A surface that sets exposed hydrophobic side chains beside an acidic loop poses a double problem: a binder must cover the greasy groups while replacing the hydrogen bonds that the carboxylates make with water. Here that surface belongs to a phage head closure protein from Clostridium sp., and the binder is an antibody Fv. All structures and effects on binding are computed predictions, not measurements.

Target: MSISSSIINVGELKQLLELQRMEVTTDSSGFMEEELVTFAKCRCKVEFDDRLMREVFKDDGIDTTIVRIFTIRYVPNVTIKDRILFKGNVYEIYGFNNINEENRFLKIWARAIEQ

Starting design: VH: QVQLQQSGADLVRPGASVKLSCTASGFPITEKAIHWVKQRPEQGLEWIGRINPKTGDTKYAPKFQDKATLTADTSSNTAYLQLSSLTSEDTAVYYCGRATTLESWGQGTTLTVSS VL: DIVMTQSQKLMSTSVGDRVSITCKASQIVEMFVAWYQQKPGQSPKPLIYLASVRHTGVPDRFTGSGSGTDFTLTINNVQSDDLADYFCLQFRSDPHTFGAGTKLELK

Predicted starting complex, target first:
Amino acid sequence: MSISSSIINVGELKQLLELQRMEVTTDSSGFMEEELVTFAKCRCKVEFDDRLMREVFKDDGIDTTIVRIFTIRYVPNVTIKDRILFKGNVYEIYGFNNINEENRFLKIWARAIEQ
Amino acid sequence: QVQLQQSGADLVRPGASVKLSCTASGFPITEKAIHWVKQRPEQGLEWIGRINPKTGDTKYAPKFQDKATLTADTSSNTAYLQLSSLTSEDTAVYYCGRATTLESWGQGTTLTVSS
Amino acid sequence: DIVMTQSQKLMSTSVGDRVSITCKASQIVEMFVAWYQQKPGQSPKPLIYLASVRHTGVPDRFTGSGSGTDFTLTINNVQSDDLADYFCLQFRSDPHTFGAGTKLELK
Repeated sequence: MSISSSIINVGELKQLLELQRMEVTTDSSGFMEEELVTFAKCRCKVEFDDRLMREVFKDDGIDTTIVRIFTIRYVPNVTIKDRILFKGNVYEIYGFNNINEENRFLKIWARAIEQ
Repeated sequence: QVQLQQSGADLVRPGASVKLSCTASGFPITEKAIHWVKQRPEQGLEWIGRINPKTGDTKYAPKFQDKATLTADTSSNTAYLQLSSLTSEDTAVYYCGRATTLESWGQGTTLTVSS
Repeated sequence: DIVMTQSQKLMSTSVGDRVSITCKASQIVEMFVAWYQQKPGQSPKPLIYLASVRHTGVPDRFTGSGSGTDFTLTINNVQSDDLADYFCLQFRSDPHTFGAGTKLELK
């Protein structure tokens, strides 16, 4: 039996990611543009692929992308429309969890966006 | 925008078969699994099964294994639920839903089985 | 099959109240629970998935919590528009199964 790491050690949050959000801007001609803008830079723990999460979502197209689990200190108002930039790759979020509802840590399931 | 448009209400006799449709717009139907749900007032919501339209793979709840057949036609962007050997127990509203979390629902098709 | 039990079939409340609707799984389903709202004559509308993630467009007053077997949908500052049936769903294991529903009505 494997003891799952439900306990978060802050020292394990060693790598860096950026949380990004689509924002609408207006260019000099009055045309609206959308761009991803970083709204938080976070230390994270990165885990590869949760087998259970892959199995549960297997028919939703996950089998063609690499799934990552990012654990960060809690950031309010994260949504599935937000993106993660990590080591030069953009990830779409398909789930997240406020661990124990304590507003201390956020676990994020994401997959790299295909080119 | 993502939408699922279902076929209209149907009145059929016991012993017949019926094929209900669910047409996707705003996304290719191959992108996510399509699930089907039966609703009756006294039995609530019942999961019938799912199809992966990309692979054709299906999964059925045991109760519906010999009742339902799920298919998809990628060229018409449409998923189908066929119900066979209809009885009064098949009178219900039938919904299709997009993805494992049922993140979008069709408007429902009312099926009435009456002698 | 995993049974999802919503022990409160009917809950009465007042506008502005805080209401908690519960759902209990017969087996561990981890975080693989979703919540839906349904009004008469309408299809269910998604509220929450993965126990606590709000679907796009869902007001902040809806929150989901729980893990394992015990799950809660909390509605803060209840509005008259929130009067509906509420269903949980587990999608951890096939067959996926719904709770029987909780109807929220005004006192």

Numbering is sequential along each chain. At the start, heavy-chain A33, R50, N52 and T100 make polar contacts with the target's loop residues D59 and D60. Light-chain F32 and F91 cover a hydrophobic patch formed by target L52, M53, V56 and F57. Each trial modifies the template, meaning the best design so far.

After heavy-chain A99->G / light-chain L50->I, the binder is predicted to show roughly the template's affinity. Either residue at heavy-chain 99, in CDR-H3, only grazes target D60. In CDR-L2, isoleucine keeps the leucine's contact with target F57 but loses G95, at no evident net cost. Neither change is kept.

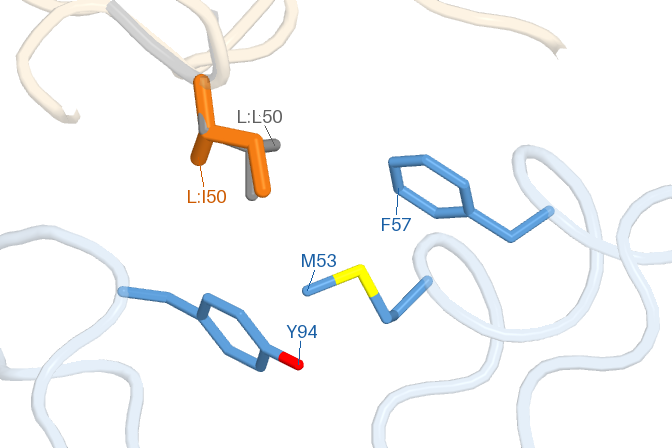
Light-chain L50->I near target M53, F57 and Y94, with the old binder laid onto the new pose (old side chain gray, new orange, target blue). Here and below, any dashes link polar atoms that lie close in one sampled model; only those that persist from model to model count as bonds in the text.

With light-chain F32->Y / S52->G, the binder is expected to grip the target about as well as before. The pose shifts, and the CDR-L1 tyrosine still covers target L52, M53 and V56, though no longer F57. Glycine removes the serine's glancing contacts with target F96, N97, N98 and E101. The template stands.

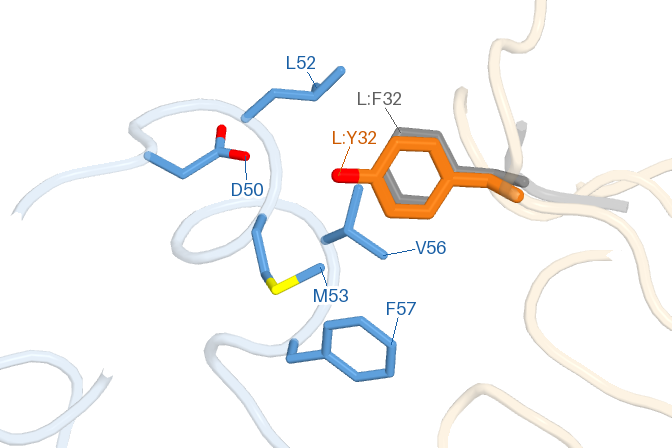
Light-chain F32->Y beside target D50, L52, M53, V56 and F57.

With heavy-chain A99->N / light-chain V53->M in place, the modelled binder appears to match the template. Asparagine, like alanine, hardly reaches target D60. In a shifted pose, methionine rests on target Y94 where valine met F96, and heavy-chain K32 gains a hydrogen bond to the target's D60 backbone. The rearrangement is not carried forward.

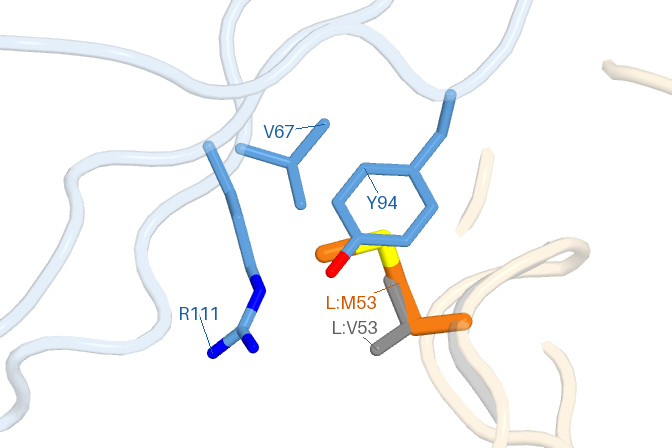
Light-chain V53->M near target V67, Y94 and R111, with the old binder laid onto the new pose.

The heavy-chain R50->L / K54->P form is predicted to grip about as tightly as the template. In CDR-H2, leucine replaces a salt bridge to target D59 with simple packing, and proline loses a faint contact with target T64. Heavy-chain N52 and A33 lose hydrogen bonds to target D59 and D60, respectively. However, heavy-chain K59 forms its own salt bridge to D59, which may compensate. The template is unchanged.

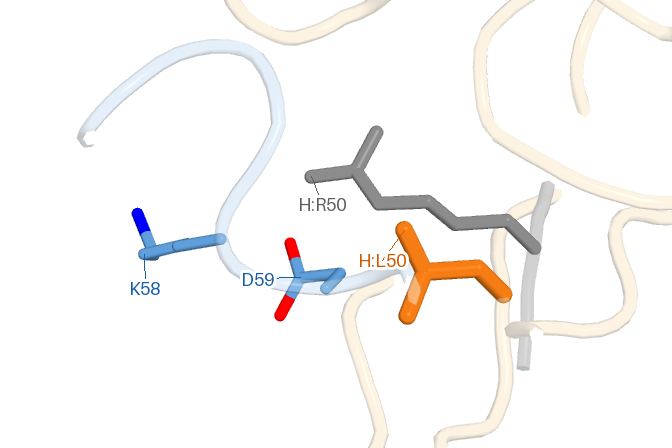
Heavy-chain R50->L beside target K58 and D59.

Per the model, heavy-chain A33->N / N52->H probably lowers affinity. In the template, both residues pack against target D59 and hydrogen-bond to it, the alanine through its backbone. Larger side chains might crowd this arrangement, but the variant has no reliable pose to confirm that. Both changes are dropped.

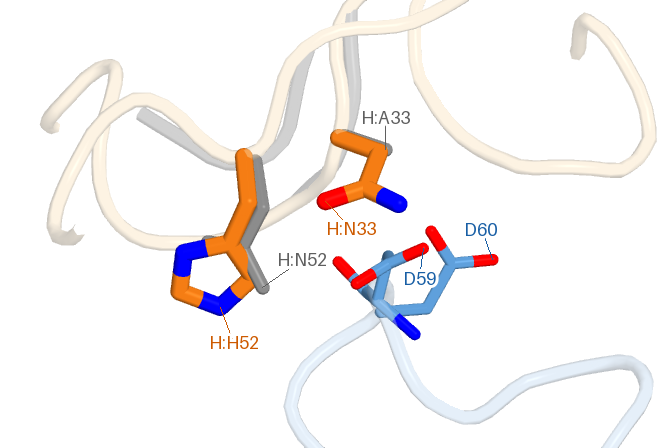
Heavy-chain A33->N / N52->H near target D59 and D60, with the variant laid onto the earlier design's pose.

Following light-chain F32->M / T56->Q, predicted affinity is roughly maintained. Methionine covers target L52, M53 and V56, missing only F57 of the ring's partners, which suggests that aromaticity is dispensable here. Glutamine gives up the threonine's contact with target K81, while light-chain V53 picks up target I80. The template stays.

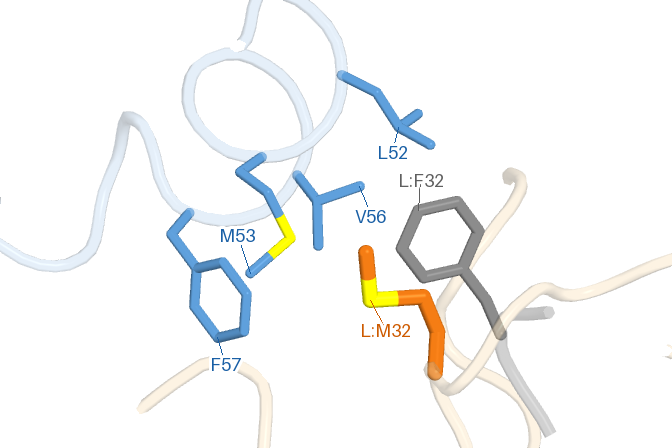
Light-chain F32->M beside target L52, M53, V56 and F57.

After light-chain E30->D / Y49->P, the binder is expected to remain near parity with the template. Either acid merely brushes target L52. Proline largely gives up the framework tyrosine's contact with target I80, and light-chain L50 leaves target F57, but light-chain V53 reaches target I80 and G95, perhaps offsetting this. Neither change is retained.

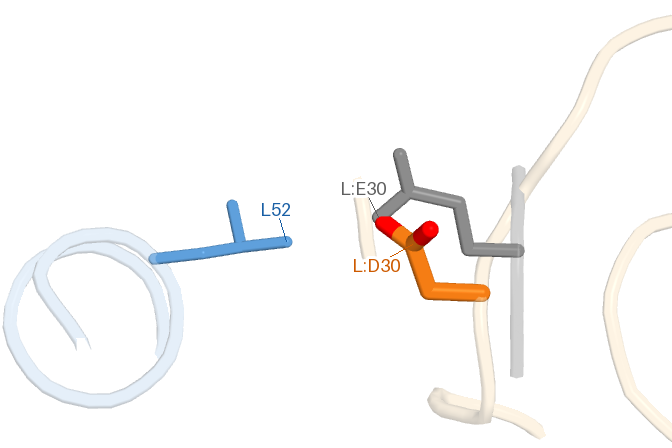
Light-chain E30->D beside target L52.

With heavy-chain T100->S / light-chain Y49->F, the binder is predicted to grip the target worse. The CDR-H3 threonine serves both chemistries of the site, packing against target F57 and hydrogen-bonding to D60. Serine lacks its methyl group, while phenylalanine removes the hydroxyl from the tyrosine resting on target I80. The variant cannot be placed confidently, so either loss could matter. Both changes are discarded.

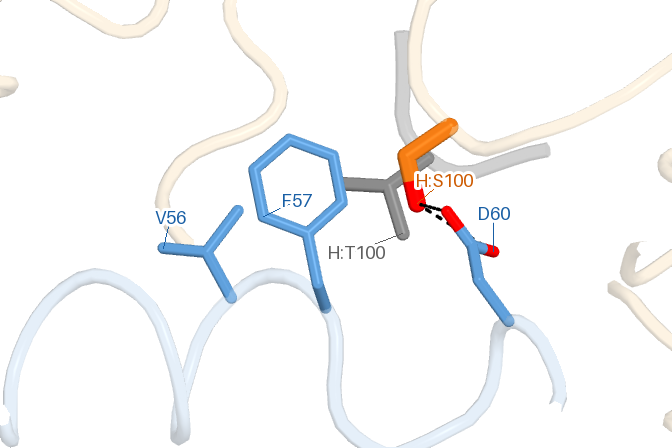
Heavy-chain T100->S beside target V56, F57 and D60.

With heavy-chain I29->D / A99->G in place, the modelled binder appears to outbind the template by a wide margin. The CDR-H1 isoleucine has no lasting target contact, whereas aspartate forms a salt bridge with target R111. Glycine still only skims target D60. Elsewhere, light-chain Y49 gains a hydrogen bond to the target's Y94 backbone, and heavy-chain A33 loses its bond to D60. The new charge pair is a plausible cause, especially as R111 starts near the like-charged heavy-chain K32, but this trial does not isolate it. The variant becomes the template.

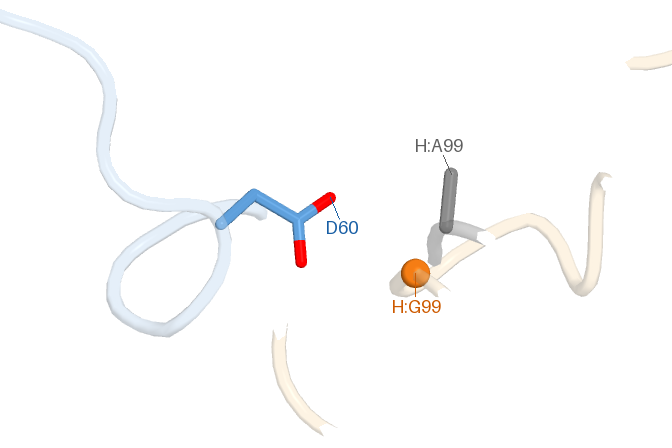
Heavy-chain A99->G beside target D60.

The heavy-chain G99->A / light-chain M31->F form is predicted to grip more tightly. Restoring alanine leaves the marginal contact with target D60 as it is. In CDR-L1, methionine meets only target W109, while phenylalanine also reaches I3, M53 and N97. A broad, rigid ring probably buries more surface, although the two changes are tested together. Both pass into the new template.

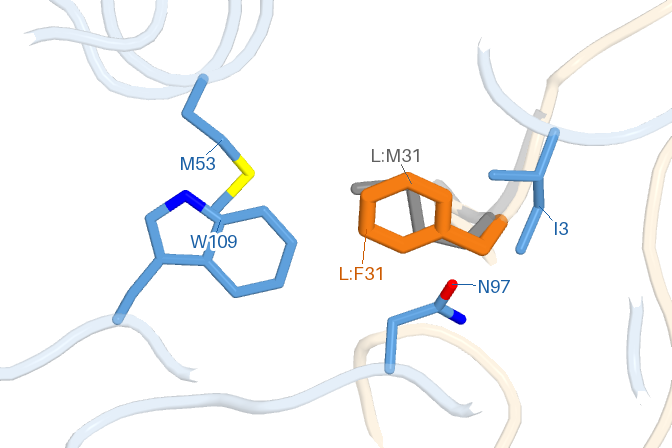
Light-chain M31->F among target I3, M53, N97 and W109.

Per the model, light-chain F32->V probably boosts affinity. Valine retains only target V56, giving up the ring's contacts with L52 and M53. Meanwhile, heavy-chain T100 gains packing against V56, and the backbone of light-chain G66 hydrogen-bonds to target E101. A smaller side chain may let the rest of the binder seat better, so a residue's own contacts can be a poor guide to its worth. This single change joins the template.

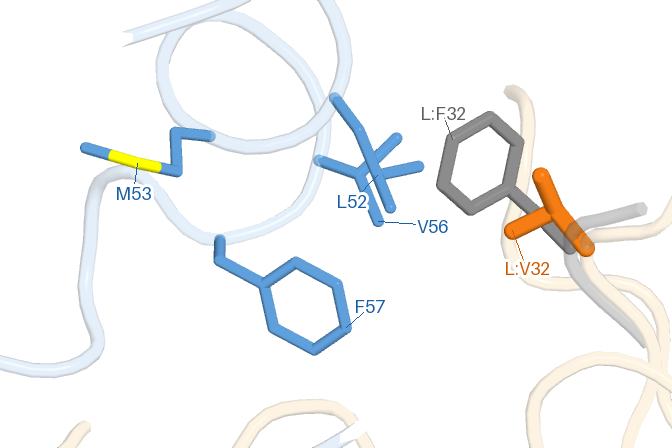
Light-chain F32->V beside target L52, M53, V56 and F57.

Following heavy-chain T100->Y / light-chain F31->Q, predicted affinity decreases sharply relative to the template. The threonine fits against target V56 and F57 and hydrogen-bonds to D60 and the V56 backbone, while the phenylalanine covers target L52, N97 and W109. Tyrosine may be too bulky for the first site and glutamine too polar for the second, but no trustworthy pose emerges to check either idea. Neither is kept.

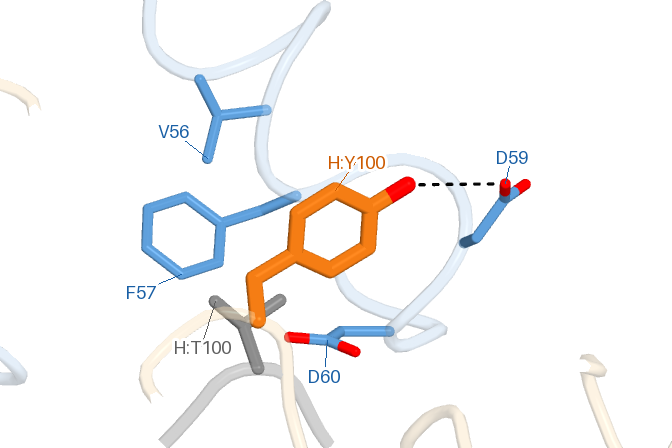
Heavy-chain T100->Y near target V56, F57, D59 and D60.

After heavy-chain A33->S / light-chain V32->F, the binder is expected to show a large loss in affinity. Serine keeps the alanine's contacts with target D59 and adds hydrogen bonds to D60. Phenylalanine regains target L52 and M53, but heavy-chain T100 loses its packing against V56. This fits the idea that bulk at light-chain 32 hinders seating, although serine may share the blame. The template holds.

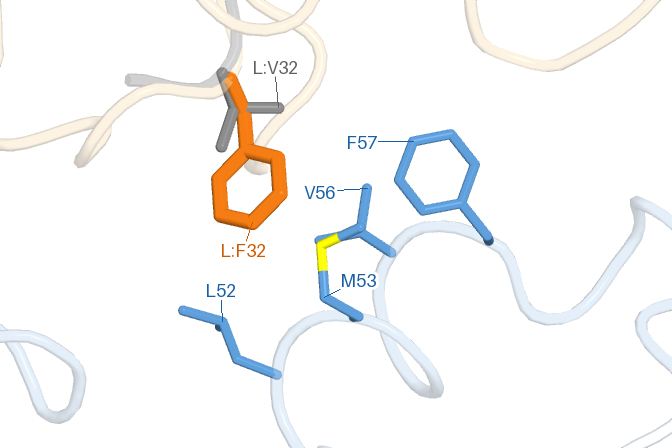
Light-chain V32->F beside target L52, M53, V56 and F57.

With light-chain L50->N / V53->M, the binder is predicted to grip far worse. Asparagine trades the leucine's packing against target L52 and F57 for a hydrogen bond to the Y94 backbone, while light-chain Y49 loses its own bond there. Methionine adds target I80 and G95 to the valine's F96 contact, and light-chain V32 reaches L52. However, heavy-chain T100 and T101 stop packing against target V56 and F57, respectively. Poorer coverage of the hydrophobic patch may explain the loss, and the pair is dropped.

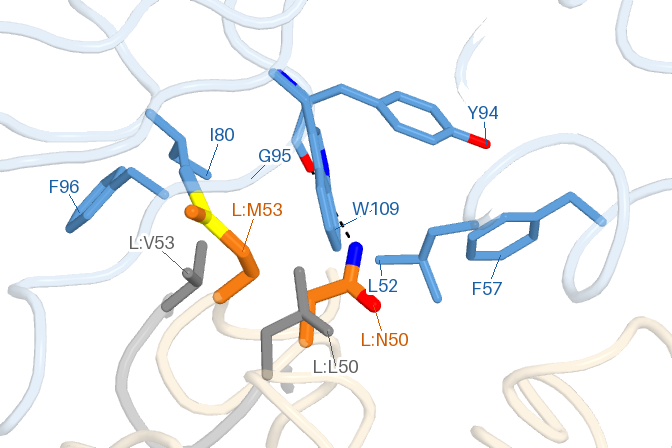
Light-chain L50->N / V53->M among target L52, F57, I80, Y94, G95, F96 and W109.

With light-chain F31->Y in place, the modelled binder appears to fall far short of the template. Tyrosine touches the same target residues, L52, N97 and W109, and light-chain V32 gains contact with L52, so the contacts do not explain the drop. One possibility is that the added hydroxyl sheds water without finding a partner. The change is not kept.

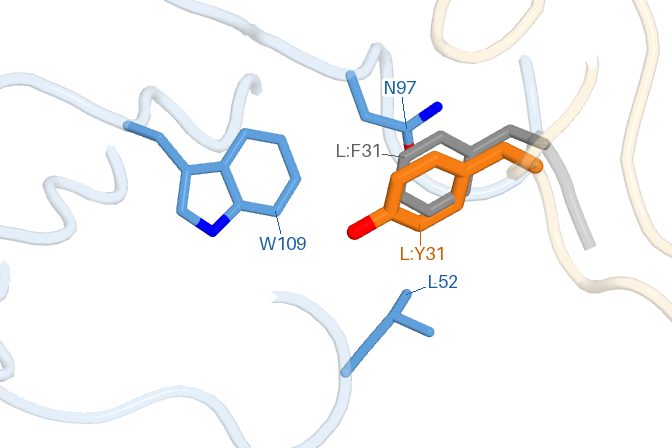
Light-chain F31->Y beside target L52, N97 and W109.

The best design overall carries heavy-chain I29->D and light-chain M31->F / F32->V. It has a confidently modelled interface and is predicted to bind far better than the start.

Final design: VH: QVQLQQSGADLVRPGASVKLSCTASGFPDTEKAIHWVKQRPEQGLEWIGRINPKTGDTKYAPKFQDKATLTADTSSNTAYLQLSSLTSEDTAVYYCGRATTLESWGQGTTLTVSS VL: DIVMTQSQKLMSTSVGDRVSITCKASQIVEFVVAWYQQKPGQSPKPLIYLASVRHTGVPDRFTGSGSGTDFTLTINNVQSDDLADYFCLQFRSDPHTFGAGTKLELK

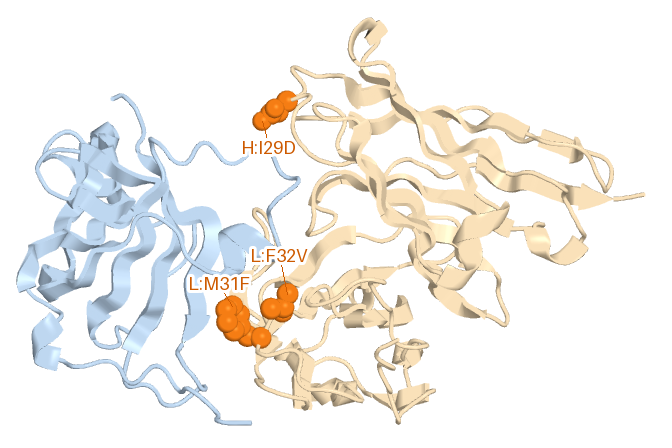
The final complex, with the target pale blue, the binder pale orange and side chains that differ from the start as orange spheres.

At the target's acidic loop, the predictions favor compact residues and well-placed hydrogen bonds: heavy-chain A33 and N52 against D59, a positive partner such as heavy-chain R50 nearby, and heavy-chain T100 linking D60 to V56 and F57. They also favor designs with aspartate at heavy-chain 29, although its salt bridge to target R111 is not among the final model's contacts.

Across the hydrophobic surface, they favor phenylalanine at light-chain 31 against target L52, N97 and W109, with a small valine at light-chain 32. Nonpolar light-chain L50 and F91, with heavy-chain T101, keep target F57 covered. The clearest things to avoid are tyrosine at light-chain 31 and a return to phenylalanine at light-chain 32. Paired changes also caution against enlarging heavy-chain 33 or 52, replacing heavy-chain T100, or making light-chain 50 polar. On this target, extra contacts at one position seem to help predicted binding only when the surrounding fit survives.